Target, a cupin 2 conserved barrel domain protein from Caldicellulosiruptor: MPKRNIKEEPVMFGDPGFSSWGIAYYKKGQKNIVERHTHDCDEYYFVLEGKLKVTSEDKEYILEKGDMLWTKMGDFHEIVEALEDTTMFWLEGPLMGKRRKGHQYEL

Starting binder, a 115-residue nanobody: EVQLVESGGGLVQAGESLRLSCAASGSISDALLLGWYRQPPGKQREGVAAILIFGVKIYAESVKGRFAISKANAKNTVYLQMNSLRPEDTAVYYCKVFVNLRQYWGQGTQVTVSS

The two are predicted to dock like this:
């Protein structure tokens, strides 16, 4: 199951060698946020606040505070809609030494 | 700014245990990630274990059942308990903290496991 409740499944076995990560903010009612795609790495979404509709392998999940989504390399996934103002922490990797274009952290 | 100091490394025989500590100069209670990473001789740095937000822990498959990550917020310290050590665990071990939207690394502590 790609959706997990952190209180029920607090331990994972994967690769903690994350290549990139960030914080995303979405407004209530924002739709088609991230279209259906796949990655050459694992990806993790953690909802810090709000409520987010996502898919993984074409199944819909609702993520709230205390929920996470773990999408494995090659899994199709999508962020469909922010059902509330949402703050999400995301991580992905490893990218086998490759880099993505885009922001890392800046002060 | 957060400074990180690892300690507890050393030379041990295969099958023995070590406990690593990473003392932070500031609060780690709001960290989004606290982790241990290692660089084996001649190889790239790889992830070992991390505590993520909400207390979620993730372990590399290679250390499953042998290593345990923990933290003590009151002491601003992250720990790695390493049991049943193997020669392939030989590496420099680094602590990483992601807090205040910034990534901080320690300088590393050497772990050598003799066969």
């Amino acid at each position: 199951m790609p959706k997990r409740n952190i209180k029920e499944e607090p331990v994972m076995f994967g690769d903690p060698g994350f290549s990139s990560w960030g914080i995303a903010y979405y407004k209530k009612g924002q739709k088609n946020i991230v279209e259906r795609h796949t990655h050459d790495c694992d990806e993790y979404y953690f909802v810090l606040e709000g409520k987010l509709k996502v898919t993984s392998e074409d199944k819909e999940y609702i993520l709230e505070k205390g929920d996470m989504l773990w999408t494995k390399m090659g899994d199709f996934h999508e962020i469909v809609e922010a059902l509330e103002d949402t703050t999400m922490f995301w991580l992905e990797g490893p990218l086998m030494g490759k880099r993505r274009k885009g922001h890392q952290y800046e002060l | 700014e957060v400074q990180l100091v690892e300690s507890g490394g050393g030379l041990v025989q295969a099958g023995e245990s070590l406990r690593l500590s990473c003392a932070a100069s500031g609060s780690i209670s709001d960290a989004l990630l606290l982790g241990w990473y290692r660089q084996p001789p001649g190889k790239q740095r790889e992830g070992v274990a991390a505590i993520l937000i909400f207390g979620v822990k993730i372990y590399a498959e290679s250390v499953k059942g042998r290593f345990a990550i923990s933290k003590a917020n009151a002491k601003n310290t992250v720990y790695l308990q390493m049991n049943s050590l193997r020669p392939e665990d030989t590496a420099v071990y680094y602590c990483k903290v992601f807090v205040n939207l910034r990534q901080y690394w320690g300088q590393g502590t050497q772990v050598t496991v003799s066969s």

The site is a largely hydrophobic set of target strands, including W21, I23, F46, L48, F89 and L91, with F18 on a neighbouring loop. All three of the binder's CDR loops touch it, and the CDR2 backbone hydrogen-bonds to target P10, M12 and G14. Numbering runs sequentially along each chain rather than by an antibody scheme.

Every structure and binding effect here is a model's prediction, plausible but unmeasured. Each mutant makes one change to the baseline, the best design so far.

## Mutant 1: position 32

Binder L32, in CDR1, rests against target I23 and F89. Does L to G at position 32 make a stronger binder?

No, it is predicted to be weaker, and the baseline stays. The mutant cannot be placed reliably, so its contacts are unknown. Glycine probably gives up hydrophobic packing and loosens the loop.

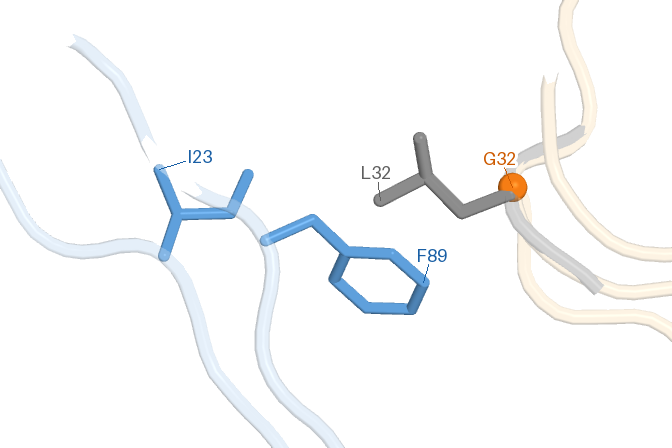
L to G at position 32, laid onto the baseline pose, with the old side chain gray, the new residue orange, and target I23 and F89 blue. In every panel, a dashed line is a polar contact in that particular model; the description keeps to bonds found in a majority of the models.

## Mutant 2: position 98

Binder F98, in CDR3, touches target W21 and F89. Compare F to L at position 98 with the baseline: which binds more tightly?

The mutant, by a large predicted margin, and it becomes the baseline. L98 keeps both partners, while binder L101 takes over from binder Q103 against target W21. The smaller side chain may let CDR3 settle more comfortably against these rings.

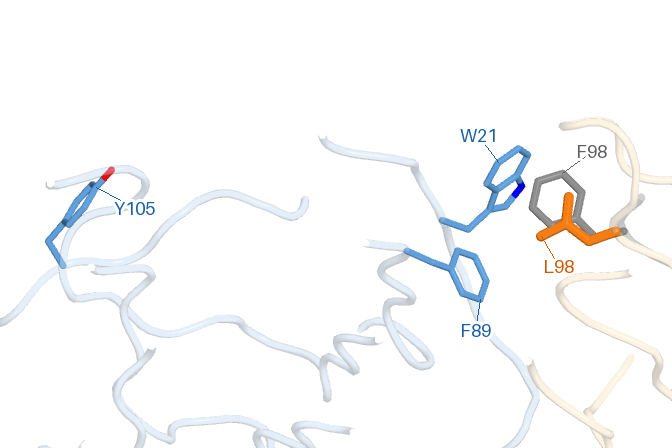
F to L at position 98, with target W21, F89 and Y105.

## Mutant 3: position 57

Binder K57, in CDR2, forms backbone hydrogen bonds with target P10 and M12. Would you regret ordering K to P at position 57?

Probably; predicted binding gets much worse. P57 touches target V11 and keeps the bond to M12, but loses the one to P10, and binder F54 and V56 lose some packing. Proline has no backbone NH to donate, which likely breaks the pairing between the chains.

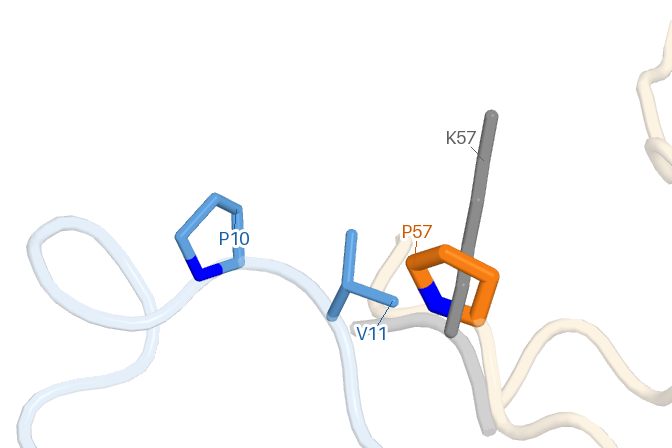
K to P at position 57, with target P10 and V11.

## Mutant 4: position 98

Binder L98 lies against target W21 and F89. Does L to K at position 98 leave binding increased, decreased or unchanged?

Greatly decreased, in the prediction, and no trustworthy pose emerges. Burying a charge against this aromatic patch is probably too costly.

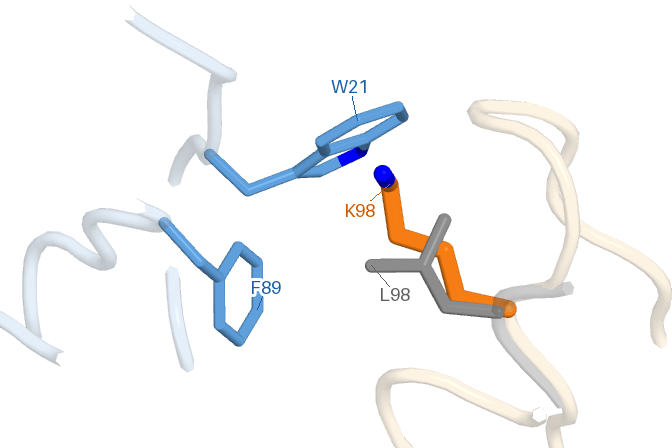
L to K at position 98, laid onto the baseline pose, with target W21 and F89.

## Mutant 5: position 33

Binder L33, in CDR1, contacts target F18. Is the mutant with L to I at position 33 a stronger binder?

No, it is predicted to be far weaker. I33 keeps target F18 and adds F89 and L91. Elsewhere, binder F54 and V56 lose target K65 and P10 respectively, and binder Q103 replaces L101 against target W21. Branching next to the backbone may shift the neighbouring loops, though the contacts alone do not explain so large a drop.

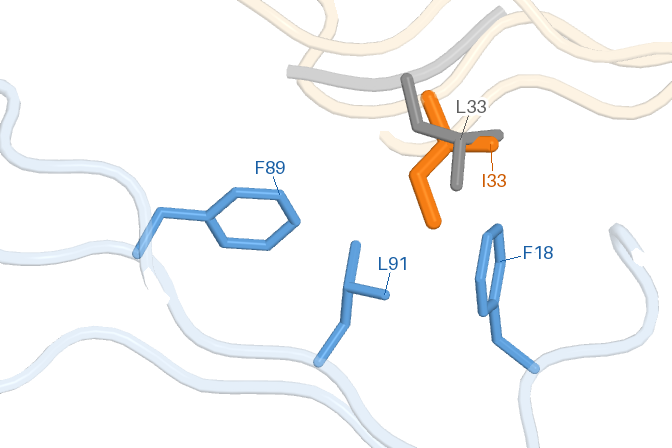
L to I at position 33, with target F18, F89 and L91.

## Mutant 6: position 59

Binder Y59, in CDR2, lies against target V11 and F13, and its backbone bonds to target M12 and G14. Which binds more tightly, the baseline or the mutant with Y to R at position 59?

The baseline is predicted to. R59 retains target F13 but loses V11 and the backbone bonds, and binder F54, V56 and L101 also shed contacts. An aromatic ring here may hold the backbone in place for pairing.

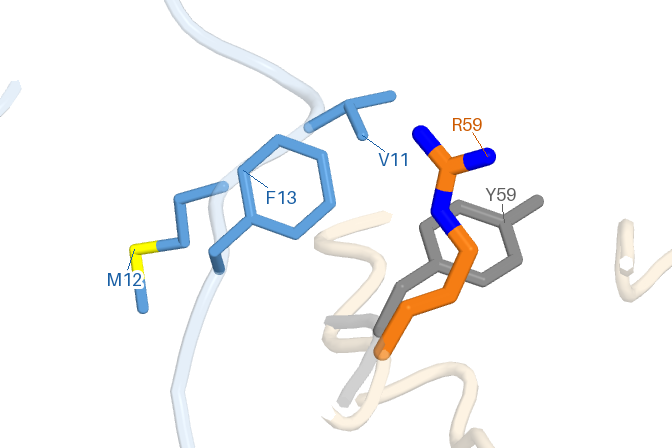
Y to R at position 59, with target V11, M12 and F13.

## Mutant 7: position 33

L to P at position 33 replaces the binder leucine that meets target F18. Is this an order you would regret?

Probably; computed binding falls sharply, and the binder's placement is uncertain. Proline both shortens the side chain and constrains the backbone, and with isoleucine also failing, this position seems to need leucine's particular shape.

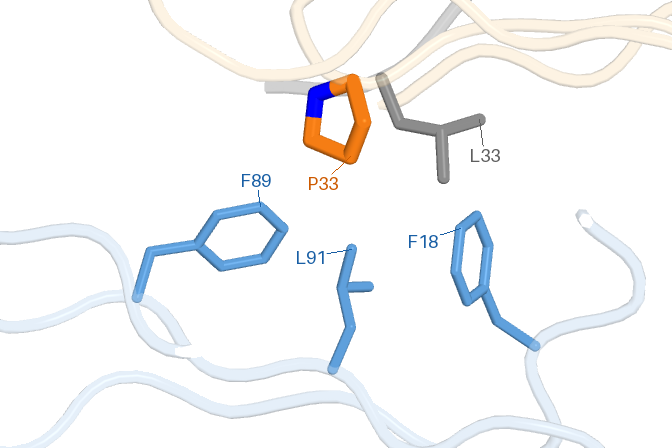
L to P at position 33, laid onto the baseline pose, with target F18, F89 and L91.

## Mutant 8: position 53

Binder I53, in CDR2, touches target F46 and L48. Is binding increased, decreased or unchanged by I to P at position 53?

Increased, as modelled, and the change joins L98 in the baseline. P53 meets target F46 and F89, while binder L32 reaches target L48 and binder L33 reaches target L91. Binder F54 and V56 give up some contacts. Proline may steady the CDR2 turn and leave CDR1 room to approach.

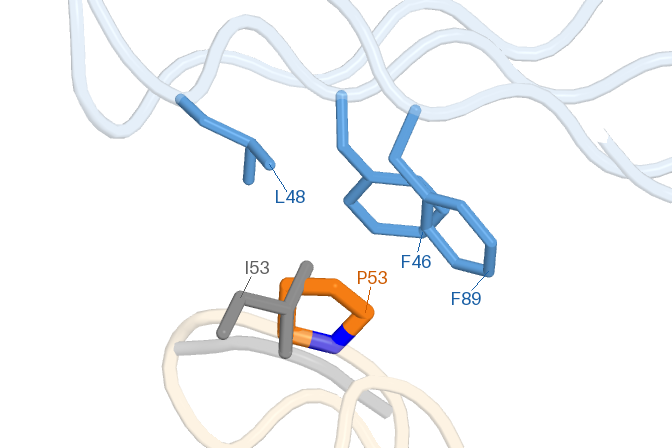
I to P at position 53, with target F46, L48 and F89.

## Mutant 9: position 101

Binder L101, in CDR3, covers target W21 and I23. Does L to S at position 101 give a stronger binder?

No, a much weaker one is predicted, with no dependable pose to inspect. Small, polar serine presumably leaves this hydrophobic patch uncovered.

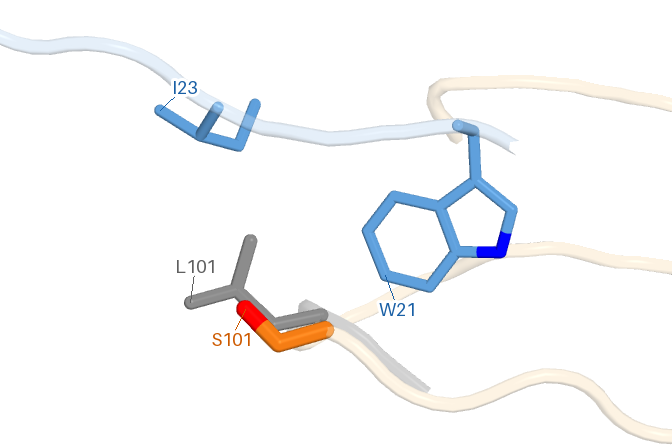
L to S at position 101, laid onto the baseline pose, with target W21 and I23.

## Mutant 10: position 56

Binder V56, in CDR2, contacts target I6, M12 and M68. Set V to N at position 56 beside the baseline: which binds more tightly?

Neither; their predicted binding looks equivalent, so valine stays. N56 keeps target I6 and M68 but loses M12, while binder F54 picks up target V47 and D67. The gains may offset the loss, or valine may contribute little here.

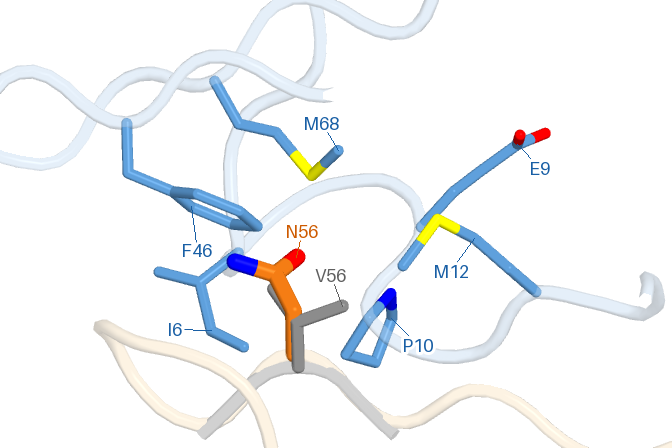
V to N at position 56, with target residues including I6, M12 and M68.

## Mutant 11: position 53

Binder P53 sits against target F46 and F89. Would P to W at position 53 be a change to regret?

Probably; modelled binding gets worse. W53 keeps both partners and adds target I6 and L48, but the binder adopts a different pose. The bulky ring likely cannot fit without displacing the rest of the interface.

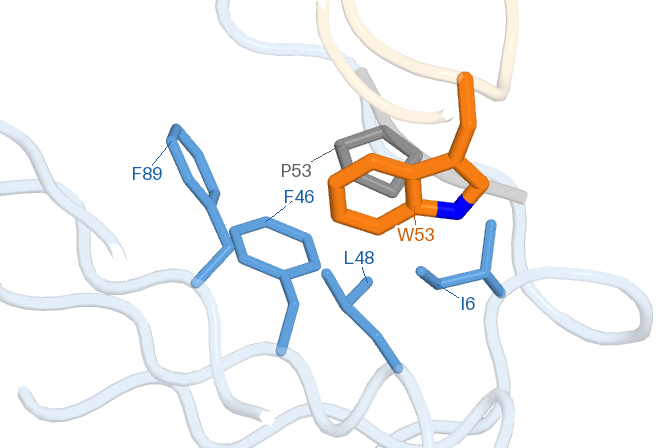
P to W at position 53, with target I6, F46, L48 and F89.

## Mutant 12: position 52

Binder L52, in CDR2, nestles among target F18, F46 and L91. Does L to I at position 52 increase binding, decrease it or leave it unchanged?

Predicted binding decreases. I52 has the same partners, while binder L33 loses target L91 and binder F54 gains target D67. These small shifts offer no clear explanation, though the relocated branch may fit less snugly.

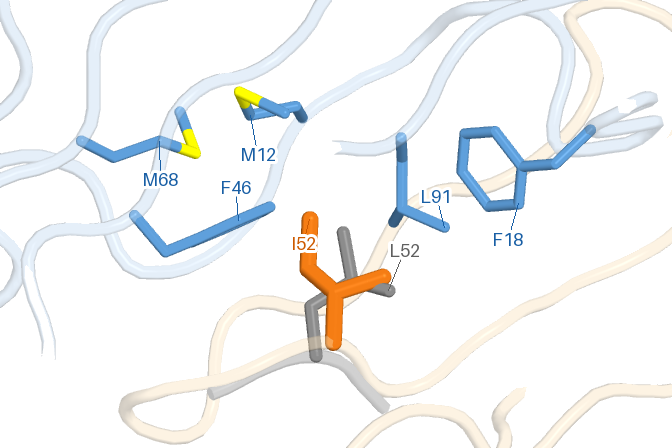
L to I at position 52, with target residues including F18, F46 and L91.

## Mutant 13: position 32

Binder L32 now touches target L48 and F89. Does L to I at position 32 strengthen binding?

No, it is computed to be far weaker. I32 holds only target F89, while binder P53 takes up target L48 and binder V56 gains target F46. Together with the glycine result, this suggests that leucine's reach matters, although the size of the loss is hard to explain from contacts.

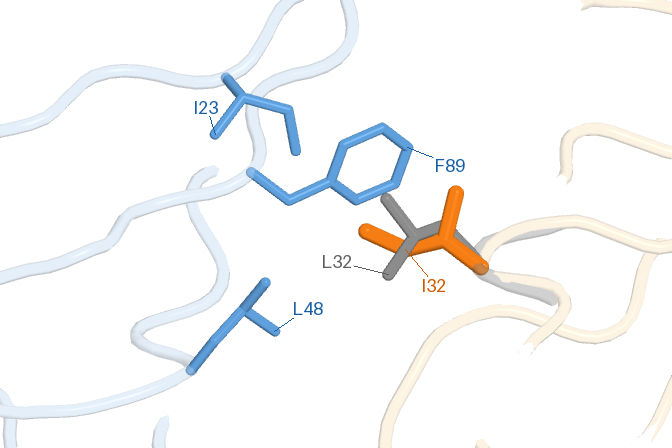
L to I at position 32, with target I23, L48 and F89.

## Mutant 14: position 56

V to P at position 56 replaces the binder valine lying against target I6, M12 and M68. Which binds more tightly, mutant or baseline?

The baseline, according to the prediction. P56 keeps only target I6, binder L52 loses target L91, and binder I58 loses target F18. Proline may distort the backbone just before the stretch that pairs with the target.

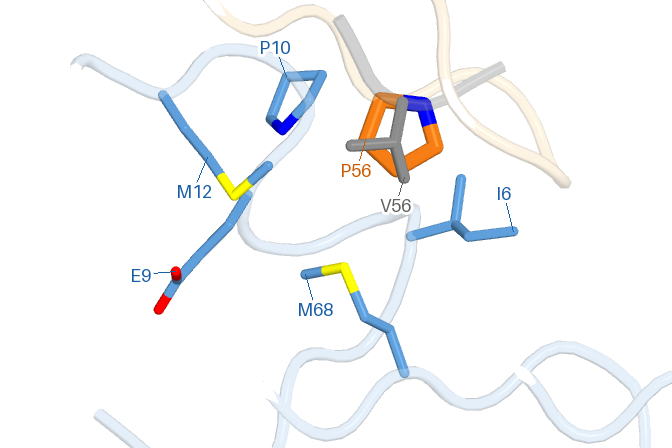
V to P at position 56, with target residues including I6, M12 and M68.

## Mutant 15: position 56

Binder V56 still meets target I6, M12 and M68. Would you regret ordering V to F at position 56?

No, it improves predicted binding, and it enters the baseline. F56 keeps those partners and adds target R4, N5, P10, F46 and D67. Binder P53 and F54 gain contacts, while binder L33, L52 and I58 lose some. The ring appears to fill a pocket that valine and asparagine only partly occupy.

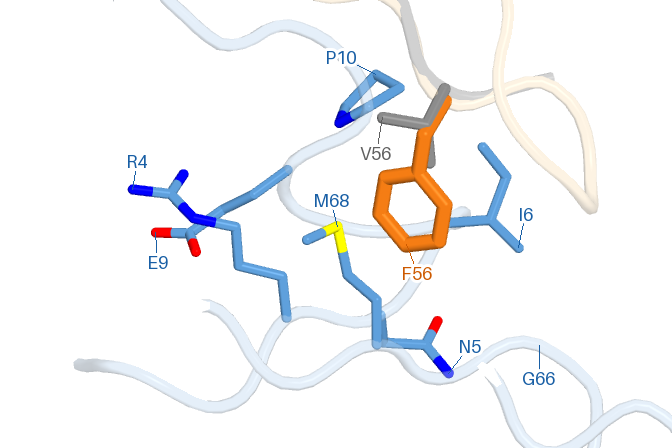
V to F at position 56, with target residues including R4, N5, I6, P10 and M68.

## Mutant 16: position 59

Binder Y59 contacts target V11 and F13 and pairs with the backbone of target M12 and G14. With Y to W at position 59, is binding increased, decreased or unchanged?

About unchanged, as computed, so tyrosine stays. W59 preserves the same packing and hydrogen bonds. Unlike arginine, either aromatic side chain seems able to support this pairing.

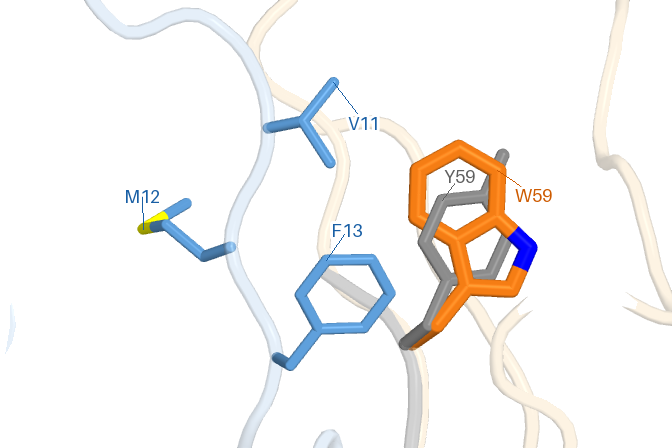
Y to W at position 59, with target V11, M12 and F13.

## Mutant 17: position 56

Binder F56 occupies the pocket that includes target I6, M12, F46, D67 and M68. Does F to W at position 56 make a stronger binder?

No, it is expected to be weaker. W56 keeps every partner except target D67. Binder P53 loses target L48, and binder F54 trades target I6 and K65 for V47. The larger ring probably overfills the pocket and nudges the loop outward.

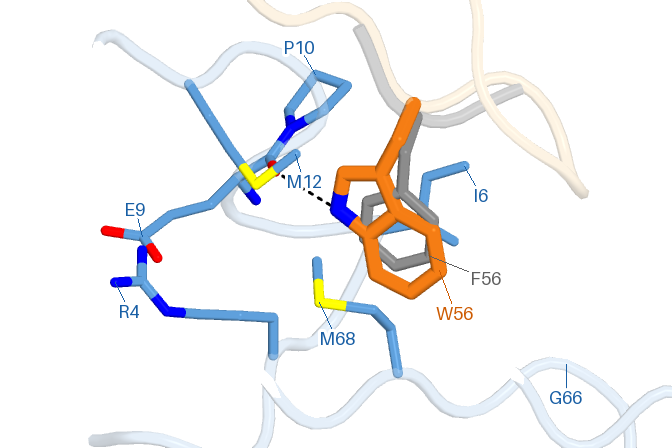
F to W at position 56, with target residues including R4, I6, P10, M12 and M68.

## Mutant 18: position 103

Binder Q103, in CDR3, only grazes target W21. Compare Q to L at position 103 with the baseline: which binds more tightly?

Neither; they are predicted to bind about equally, and glutamine stays. L103 finds target L107, but this peripheral contact seems to add little.

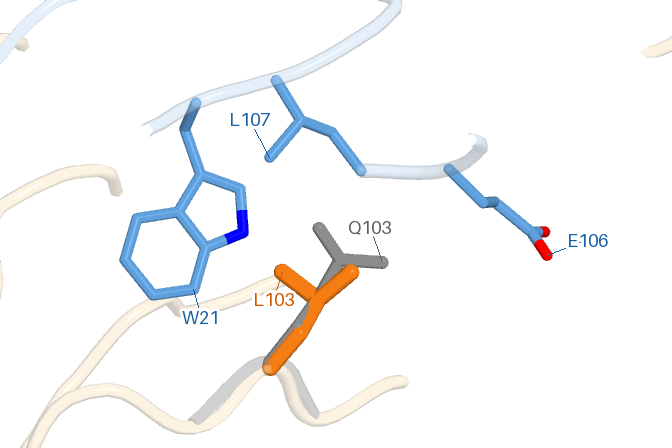
Q to L at position 103, with target W21, E106 and L107.

## Mutant 19: position 98

Binder L98 touches target W21 and F89. Is L to V at position 98 an order to regret?

Not really; predicted binding is about the same, and the baseline keeps leucine. V98 touches only target W21, which loses binder L101 but gains a hydrogen bond from binder Q103. Binder F56 swaps target D67 for E9. A modest aliphatic side chain seems sufficient here.

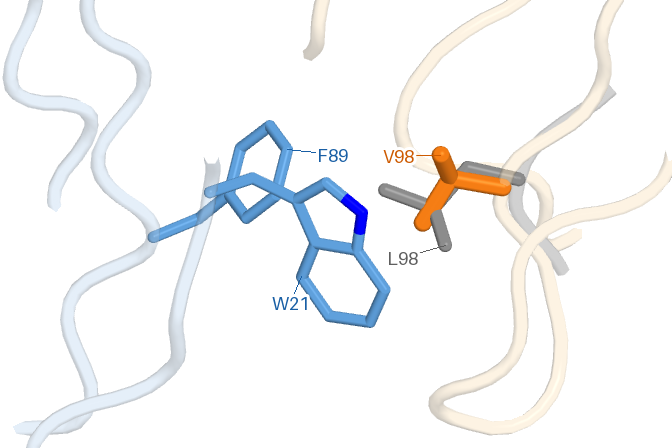
L to V at position 98, with target W21 and F89.

## What this target wants

The best design carries F to L at position 98, I to P at position 53 and V to F at position 56. It is predicted to bind far better than the start, with a confidently modelled interface.

Final sequence: EVQLVESGGGLVQAGESLRLSCAASGSISDALLLGWYRQPPGKQREGVAAILPFGFKIYAESVKGRFAISKANAKNTVYLQMNSLRPEDTAVYYCKVLVNLRQYWGQGTQVTVSS

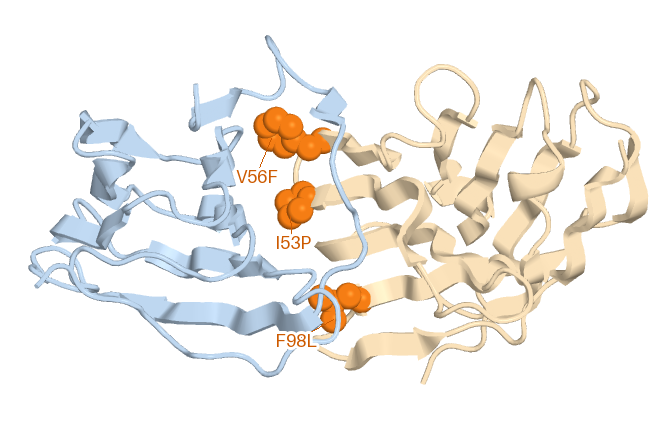
The final complex, with the target pale blue, the binder pale orange and the side chains that differ from the start as orange spheres.

The predictions favor closely fitted hydrophobic side chains beside a stretch of backbone pairing. Binder positions 32, 33 and 52 face target F18, F46, L48 and F89, and they prefer leucine even to isoleucine. In CDR3, leucine or valine at 98 and leucine at 101 suit the patch around target W21. Phenylalanine or lysine at 98 and serine at 101 fare much worse, while leucine at 103 makes little difference.

In CDR2, the predictions favor compact proline at 53 and phenylalanine at 56, with tryptophan apparently too large for either. Binder positions 57 and 59 supply the backbone bonds to target P10, M12 and G14, and 59 does better with tyrosine or tryptophan than with arginine. Proline is best avoided at 33, 56 and 57. Extra contacts alone do not ensure better predicted binding: a side chain seems to help only when it also suits the loops around it.